# Minibinder substitutions against a Bacteroidales DUF3805 domain-containing protein

Target sequence: MSKYTIHLDLPGGWEKEESTYTEVDGTDVTHIECHLPDDVAKKDLAVVDIYSGLMPSDTTAADEALANYADIVGFDETDPEDFDPIIEWPFAGKKAYGFEALCEDDSPMRLMCIEIKKGILCIMSICAQNDEKLIETIKLVERNLRYKAEE

Starting binder: SPKFNRDPEELIEKLASFMARLMNYLEKHGVDVDKYRKAVERTLEMEDEEKAVQKLLAILTELLDMVQEVKKR

The two are predicted to dock like this:
Amino acid sequence: MSKYTIHLDLPGGWEKEESTYTEVDGTDVTHIECHLPDDVAKKDLAVVDIYSGLMPSDTTAADEALANYADIVGFDETDPEDFDPIIEWPFAGKKAYGFEALCEDDSPMRLMCIEIKKGILCIMSICAQNDEKLIETIKLVERNLRYKAEE
Amino acid sequence: SPKFNRDPEELIEKLASFMARLMNYLEKHGVDVDKYRKAVERTLEMEDEEKAVQKLLAILTELLDMVQEVKKR
């Protein structure tokens, strides 16, 4: 099976950090973190976190979104009859599954899970100063996210 | 942070607890949930916790679909 890489290069003063780690089940995960430094961002803070790796067998992107919702948000404040947190969005010509929530500082965030290629899961967590910056940042990521097969 | 690596024991607890609340709601609205309660019980006895998580998520999706059907009534 060919190896694949996810690339994200954002213009306009964004800084990037990349790392790779291995989950306890042996899955290799690549983490890309992009952010605007404080002296550039001022009041327009935004952070992008992208995790990619082989999708666990017998799961879907929607399942992974729901599992992440349970871990990050939980169910304590949710009435069963009102529970419908997983949203579908078009993203890069595919369907992303995820949810919106608040970060610790009440900044809006969106988490999106996508099967970017067959068997490859991409989890994108984007947090921004406000709703307008969040949407702007999501569109910026969509325009600049690349998938590359390695030989 | 988002997880490829999650603690399956914690996730199983959270999922099972919420699914019990969902099944109680459905039962109050006349839905027979016995097969789902039994499916959850069998899943909680599995040794492969990662597989148990996957099965609980599948059952949860079915329960959520039924909640939406009840709300249309």

All structures and outcomes here come from comparing computed models, not from measurement.

## Helical contacts and the N-terminal loop

F18L/Q54T is a predicted loss for binding against the starting design. On binder helix 1, the smaller L18 keeps target F75 and F83 but no longer reaches P80, while T54 on helix 3 settles against target D58. Reduced nonpolar coverage may be the cost.

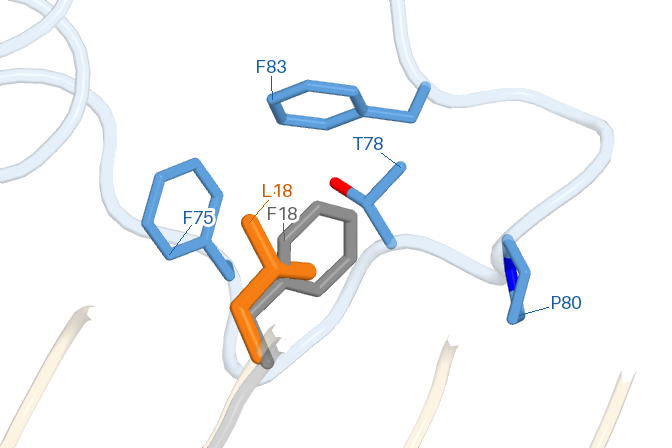
F18L beside target F75, T78, P80 and F83, with the old side chain gray, the new one orange and target residues blue. Only one of the repeated predictions is pictured each time, with dashes for its possible hydrogen bonds; the text counts only contacts that most of the models share.

Grafting K14R/L60P/K71E onto the starting design greatly loosens its modelled grip. Originally, K14 and K71 hydrogen-bond to the target backbone at A70 and E81, and L60 rests on target L66. The candidate cannot be placed reliably. Proline may disrupt helix 3, and glutamate may be repelled by the acidic surface.

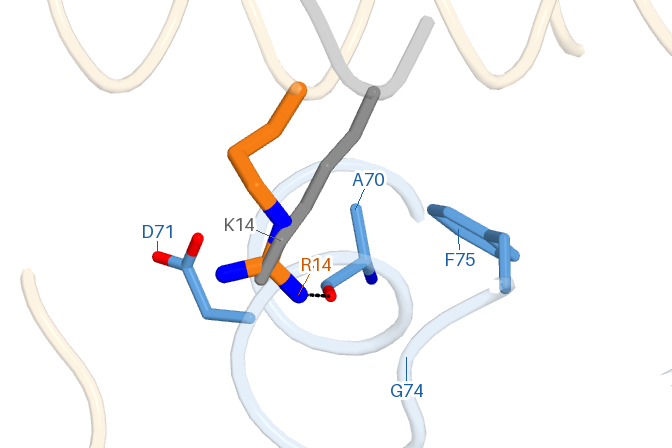
The K14R site with target A70, D71, G74 and F75.

N5P/R6M/K14I: predicted binding deteriorates versus the starting design. P5 loses the loop's backbone hydrogen bond to target E23, M6 loses the salt bridge to target E64, and I14 loses the bond to target A70. Nonpolar contact apparently does not compensate here.

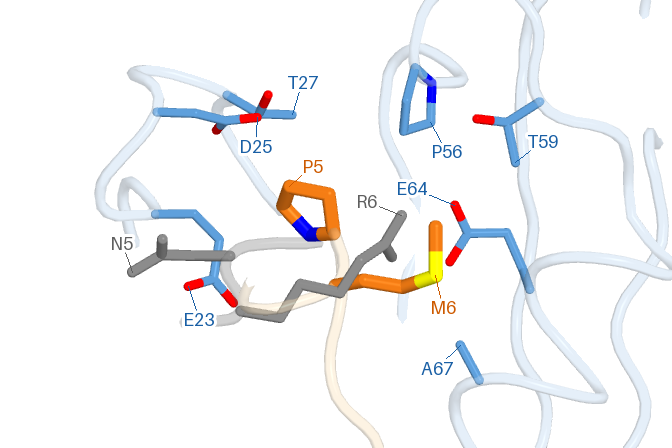
N5P/R6M, old binder overlaid on the new pose, near target E23, D25, T27, E64 and A67.

If the binder takes on Q54M/L60K, its engagement will likely be severely impaired. Q54 originally only grazes the target, whereas L60 covers target L66. A charge may suit that hydrophobic spot poorly, but no dependable pose is available to check.

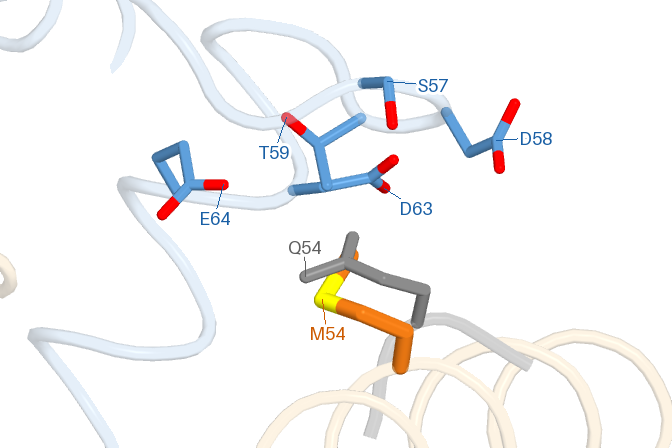
The Q54M site with target S57, D58 and T59.

Carrying F18Y/T61G/L64Q, the binder is expected to attach less firmly. Y18 loses target P80, G61 has no lasting contact, and polar Q64 only brushes target F83, where leucine sat snugly. Glycine may also destabilize helix 3.

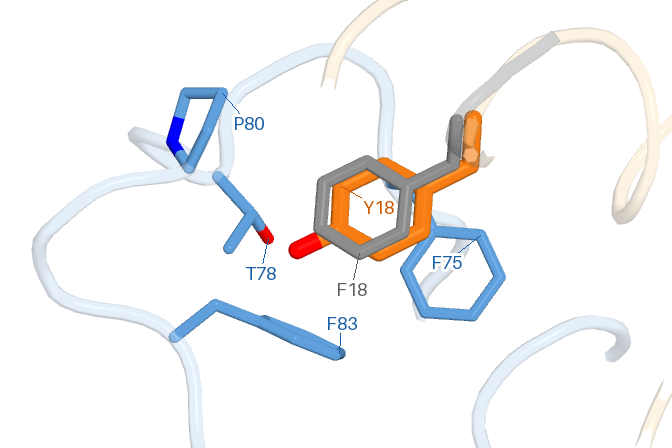
F18Y beside target F75, T78, P80 and F83.

For F4P/K14I/Y25W, the computed verdict is an improved binder. P4 keeps only Y51 of the target strand residues that phenylalanine covered. I14 trades its hydrogen bond for nonpolar contact with target A70, and W25 lies against target E81 as tyrosine did. These contacts do not readily explain the gain. The candidate becomes the best design so far.

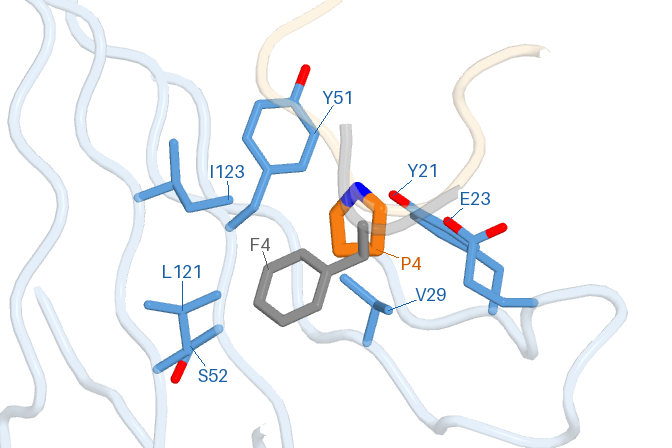
F4P among target E23, V29, Y51, L121 and I123.

P4F/L15M/W25Y is a large predicted loss. F4 recovers its broad footprint on the target strands and Y25 still meets target E81, while M15 only skims target F75 and binder L57 loses target D63. A wider loop footprint evidently does not guarantee a better design.

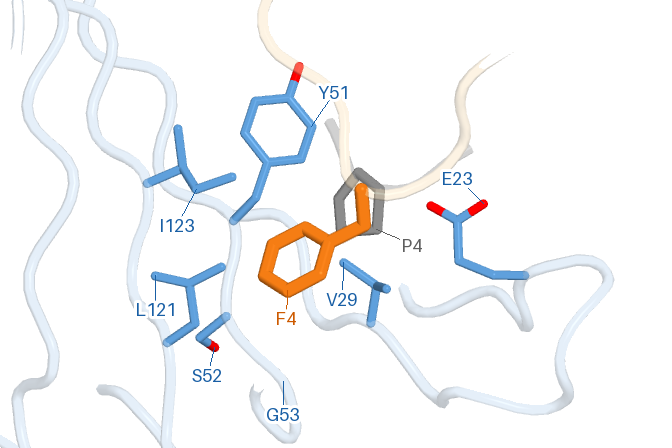
P4F among target E23, V29, Y51, L121 and I123.

## Helix 3 and the target helix

Adding L57R/L60N to the best design so far sharply weakens its predicted grip. R57 leaves leucine's site on target D63, L66 and A67 for salt bridges with E23 and D71, and N60 loses target L66. The binder shifts, and the new charge pairs seem a poor exchange for hydrophobic contact.

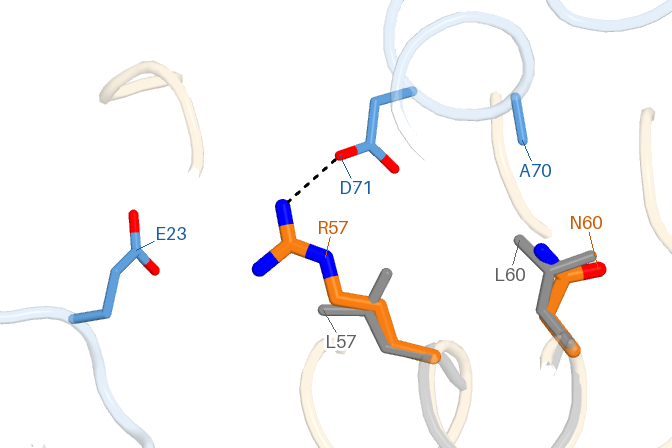
L57R/L60N, old binder overlaid on the new pose, with target E23, A70 and D71.

L60A/T61S: modelled binding improves greatly. Both smaller side chains only graze target L66, which L60 had pressed against. The binder repositions: P4 reaches target I123 and R6 bonds to the backbone of target L54, while F18 leaves target F75 and P80. Less bulk on helix 3 may permit this seating. Both substitutions are carried forward.

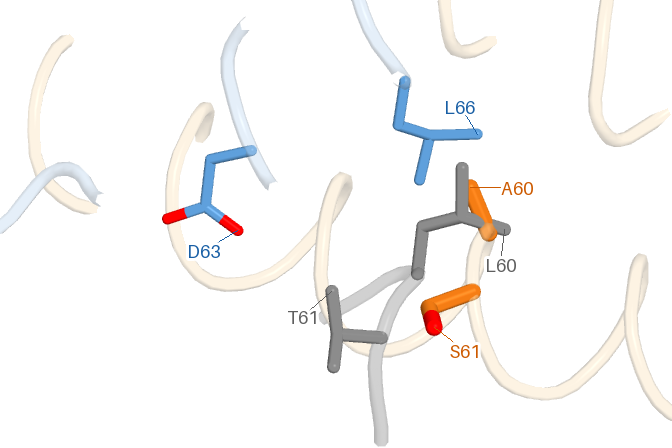
L60A/T61S opposite target D63 and L66.

## The N-terminal loop and helix 3

With R6M/T43I/Q54K, engagement will likely be preserved. M6 leaves arginine's site around target E23 and L54 for A67, N68 and D71. K54 gains a hydrogen bond to the backbone of target D58, possibly compensating, and position 43 on helix 2 stays off the interface. The candidate is not kept.

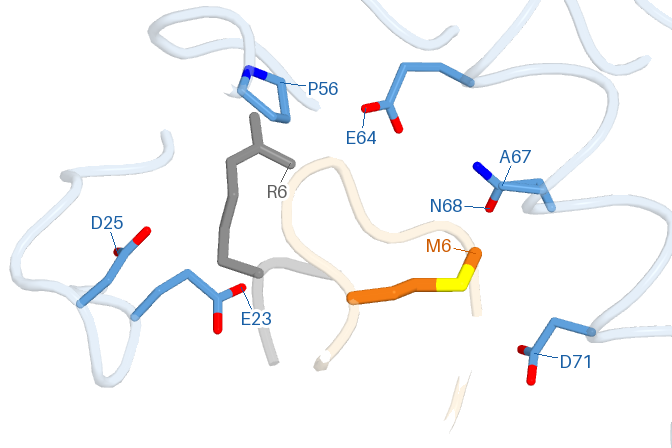
R6M with target E23, D25, P56, A67, N68 and D71.

Carrying D7S/T43I, the binder is predicted to hold less firmly. S7 loses aspartate's contact with target V24, and binder R6 moves from target E23 and L54 to D71. The previous candidate tolerates T43I and similar losses, so the contacts leave this decline unexplained.

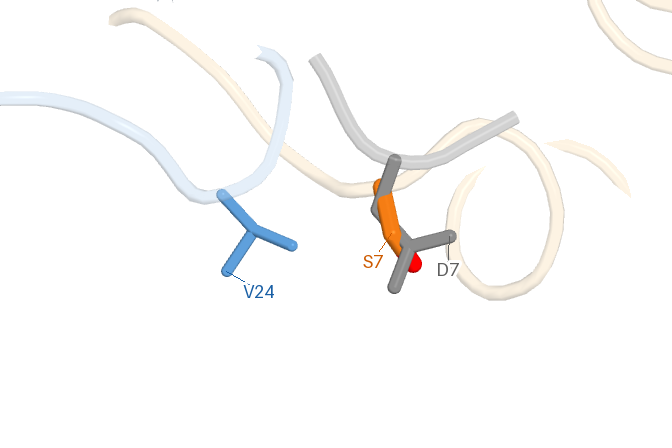
D7S beside target V24.

For P2L/A60Y, the modelled verdict is a much impaired binder. L2 adds contacts with target Y21, Y51 and I123, and Y60 leans on target L66 and bonds to the D84 backbone. Yet the pose shifts and binder R6 loses target E23 and L54. Bulk at position 60 may undo the seating that alanine allowed.

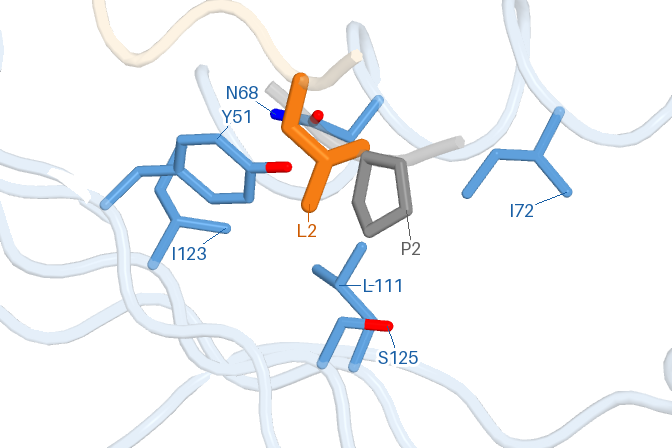
P2L among target Y51, L111, I123 and S125.

V53A/Q54K is predicted to be binding-neutral and is not kept. Neither residue at position 53 holds onto the target, and K54, like glutamine, only skims the target loop around D58. The binder's N-terminal contacts rearrange without evident net effect.

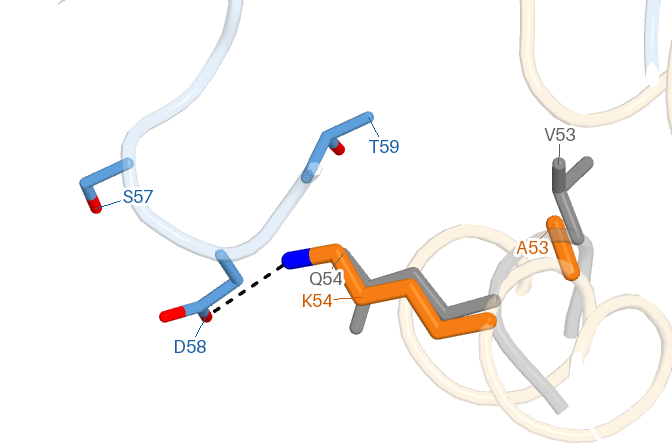
V53A/Q54K near target S57, D58 and T59.

## Helix 1 and the surface around target F83

Grafting I14K/R21Q/W25F onto the best design so far greatly loosens its computed grip. K14 regains the bond to target A70, but Q21 loses arginine's bonds to the target backbone at V73 and T78. F25 lacks the ring NH with which tryptophan can bond to target E81. The pose shifts, perhaps because these anchors are gone.

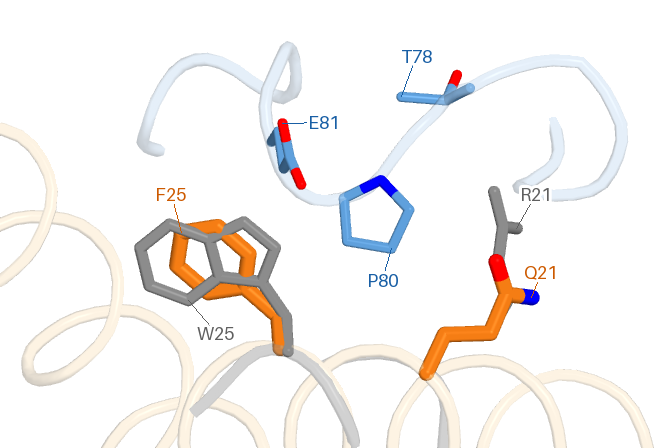
R21Q/W25F, old binder overlaid on the new pose, with target T78, P80 and E81.

S1Q/R21M/K71R: predicted binding deteriorates. Q1 gains a hydrogen bond to target Y51, and R71 keeps lysine's bonds to the target backbone at E81 and F83. M21 lies against target P80 and F83, but its side chain cannot donate arginine's hydrogen bonds, making it the likeliest cause.

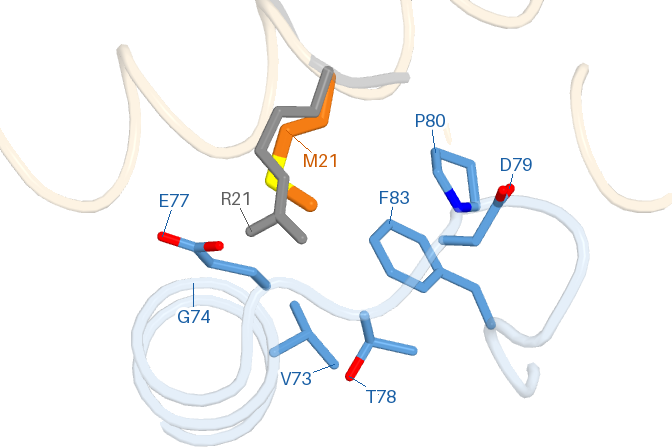
R21M with target V73, E77, T78, P80 and F83.

If the binder takes on M19I/L22I/D34S, its engagement will likely be enhanced. I22 meets target F83 as leucine did, positions 19 and 34 remain off the interface, and binder W25 loses its hydrogen bond to target E81. The contacts do not explain the gain, which might arise within the binder's fold. All three substitutions are carried forward.

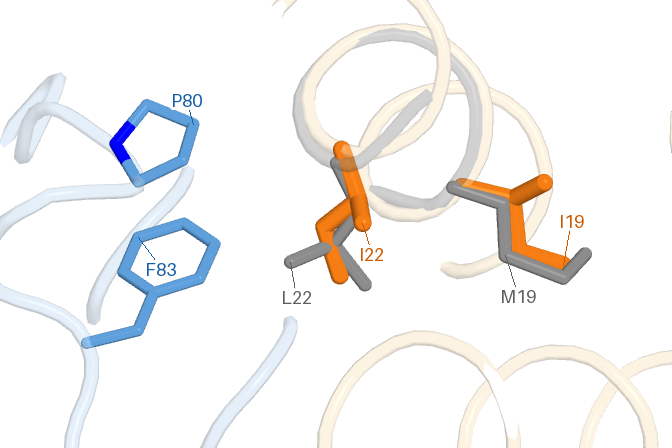
M19I/L22I with target P80 and F83.

## Hydrophobic contacts and the acidic rim

Carrying I14M/S61D/L64I, the binder is expected to attach far less firmly. M14 keeps target A70 and D71, but I64 loses leucine's contact with target F83, and D61 puts a charge near target L66. Either helix 3 substitution could be responsible.

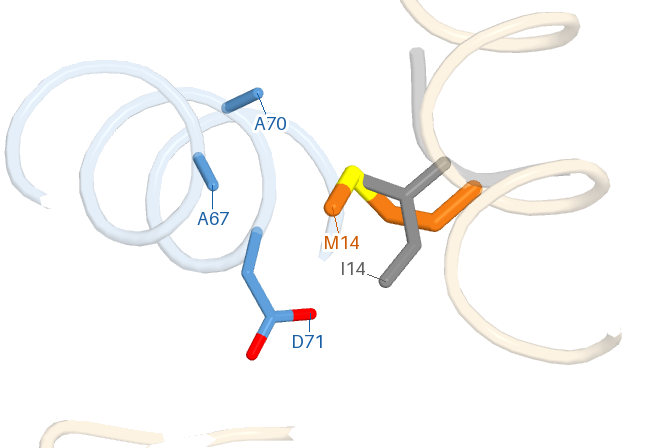
I14M beside target A67, A70 and D71.

For N5P/R6M/Q54K, the predicted verdict is an equivalent binder, and it is not kept. Position 5 stays clear of the target. M6 gives up arginine's bonds to target D25, T27 and L54 for contact with D71, and K54 exchanges a bond to target T59 for contact with D58. Those polar bonds appear dispensable in this design.

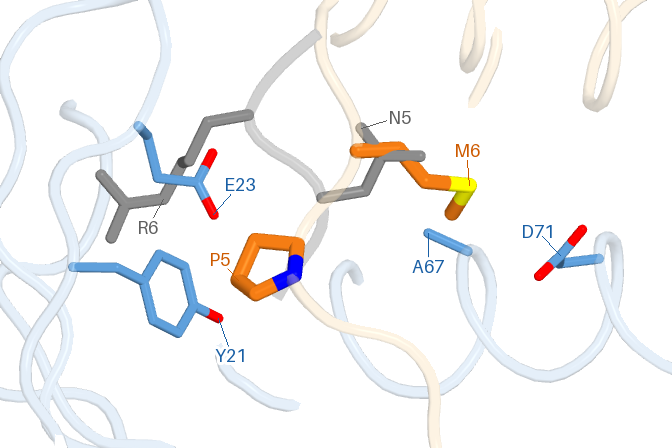
N5P/R6M, old binder overlaid on the new pose, with target Y21, E23, A67 and D71.

R21E/Q54V/L64E is a large computed loss for binding. E21 forfeits the bonds to target V73 and T78, V54 replaces the bond to target T59 with nonpolar contact, and E64 sits close to target D84. The pose shifts, plausibly through repulsion by this acidic surface.

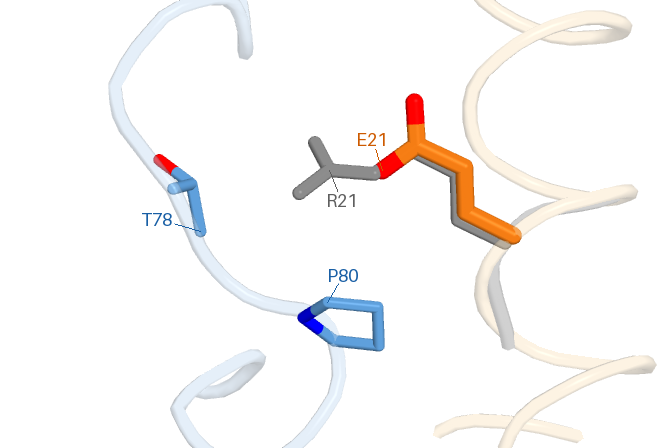
R21E, old binder overlaid on the new pose, with target T78 and P80.

## The whole interface

The best design overall combines F4P/K14I/Y25W, L60A/T61S and M19I/L22I/D34S. Its interface is confidently modelled, and it is predicted to bind far better than the start.

Final binder: SPKPNRDPEELIEILASFIARIMNWLEKHGVDVSKYRKAVERTLEMEDEEKAVQKLLAIASELLDMVQEVKKR

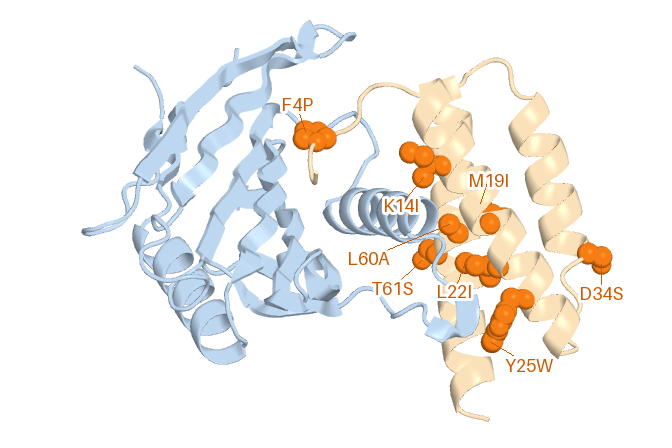
The final complex, target pale blue and binder pale orange, with side chains that differ from the start as orange spheres.

The predictions favor a hydrophobic center: binder F18, I22 and L64 around target F83, with I14, F18 and L57 along the target helix bearing L66 and A70. Small residues at binder positions 60 and 61 appear to help this surface seat. At its edge, they favor R21 and a basic residue at 71 donating hydrogen bonds to the target backbone, with W25 against target P80 and E81. In the binder's loop, P2 and P4 cover the target strands. Positions 6 and 54 tolerate some change in the final pose.

Because substitutions come in groups, each preference is an inference. The predictions argue against replacing R21 or L64, putting a bulky, polar or helix-breaking residue at 60, and adding negative charge at 21, 61, 64 or 71, opposite an already acidic target.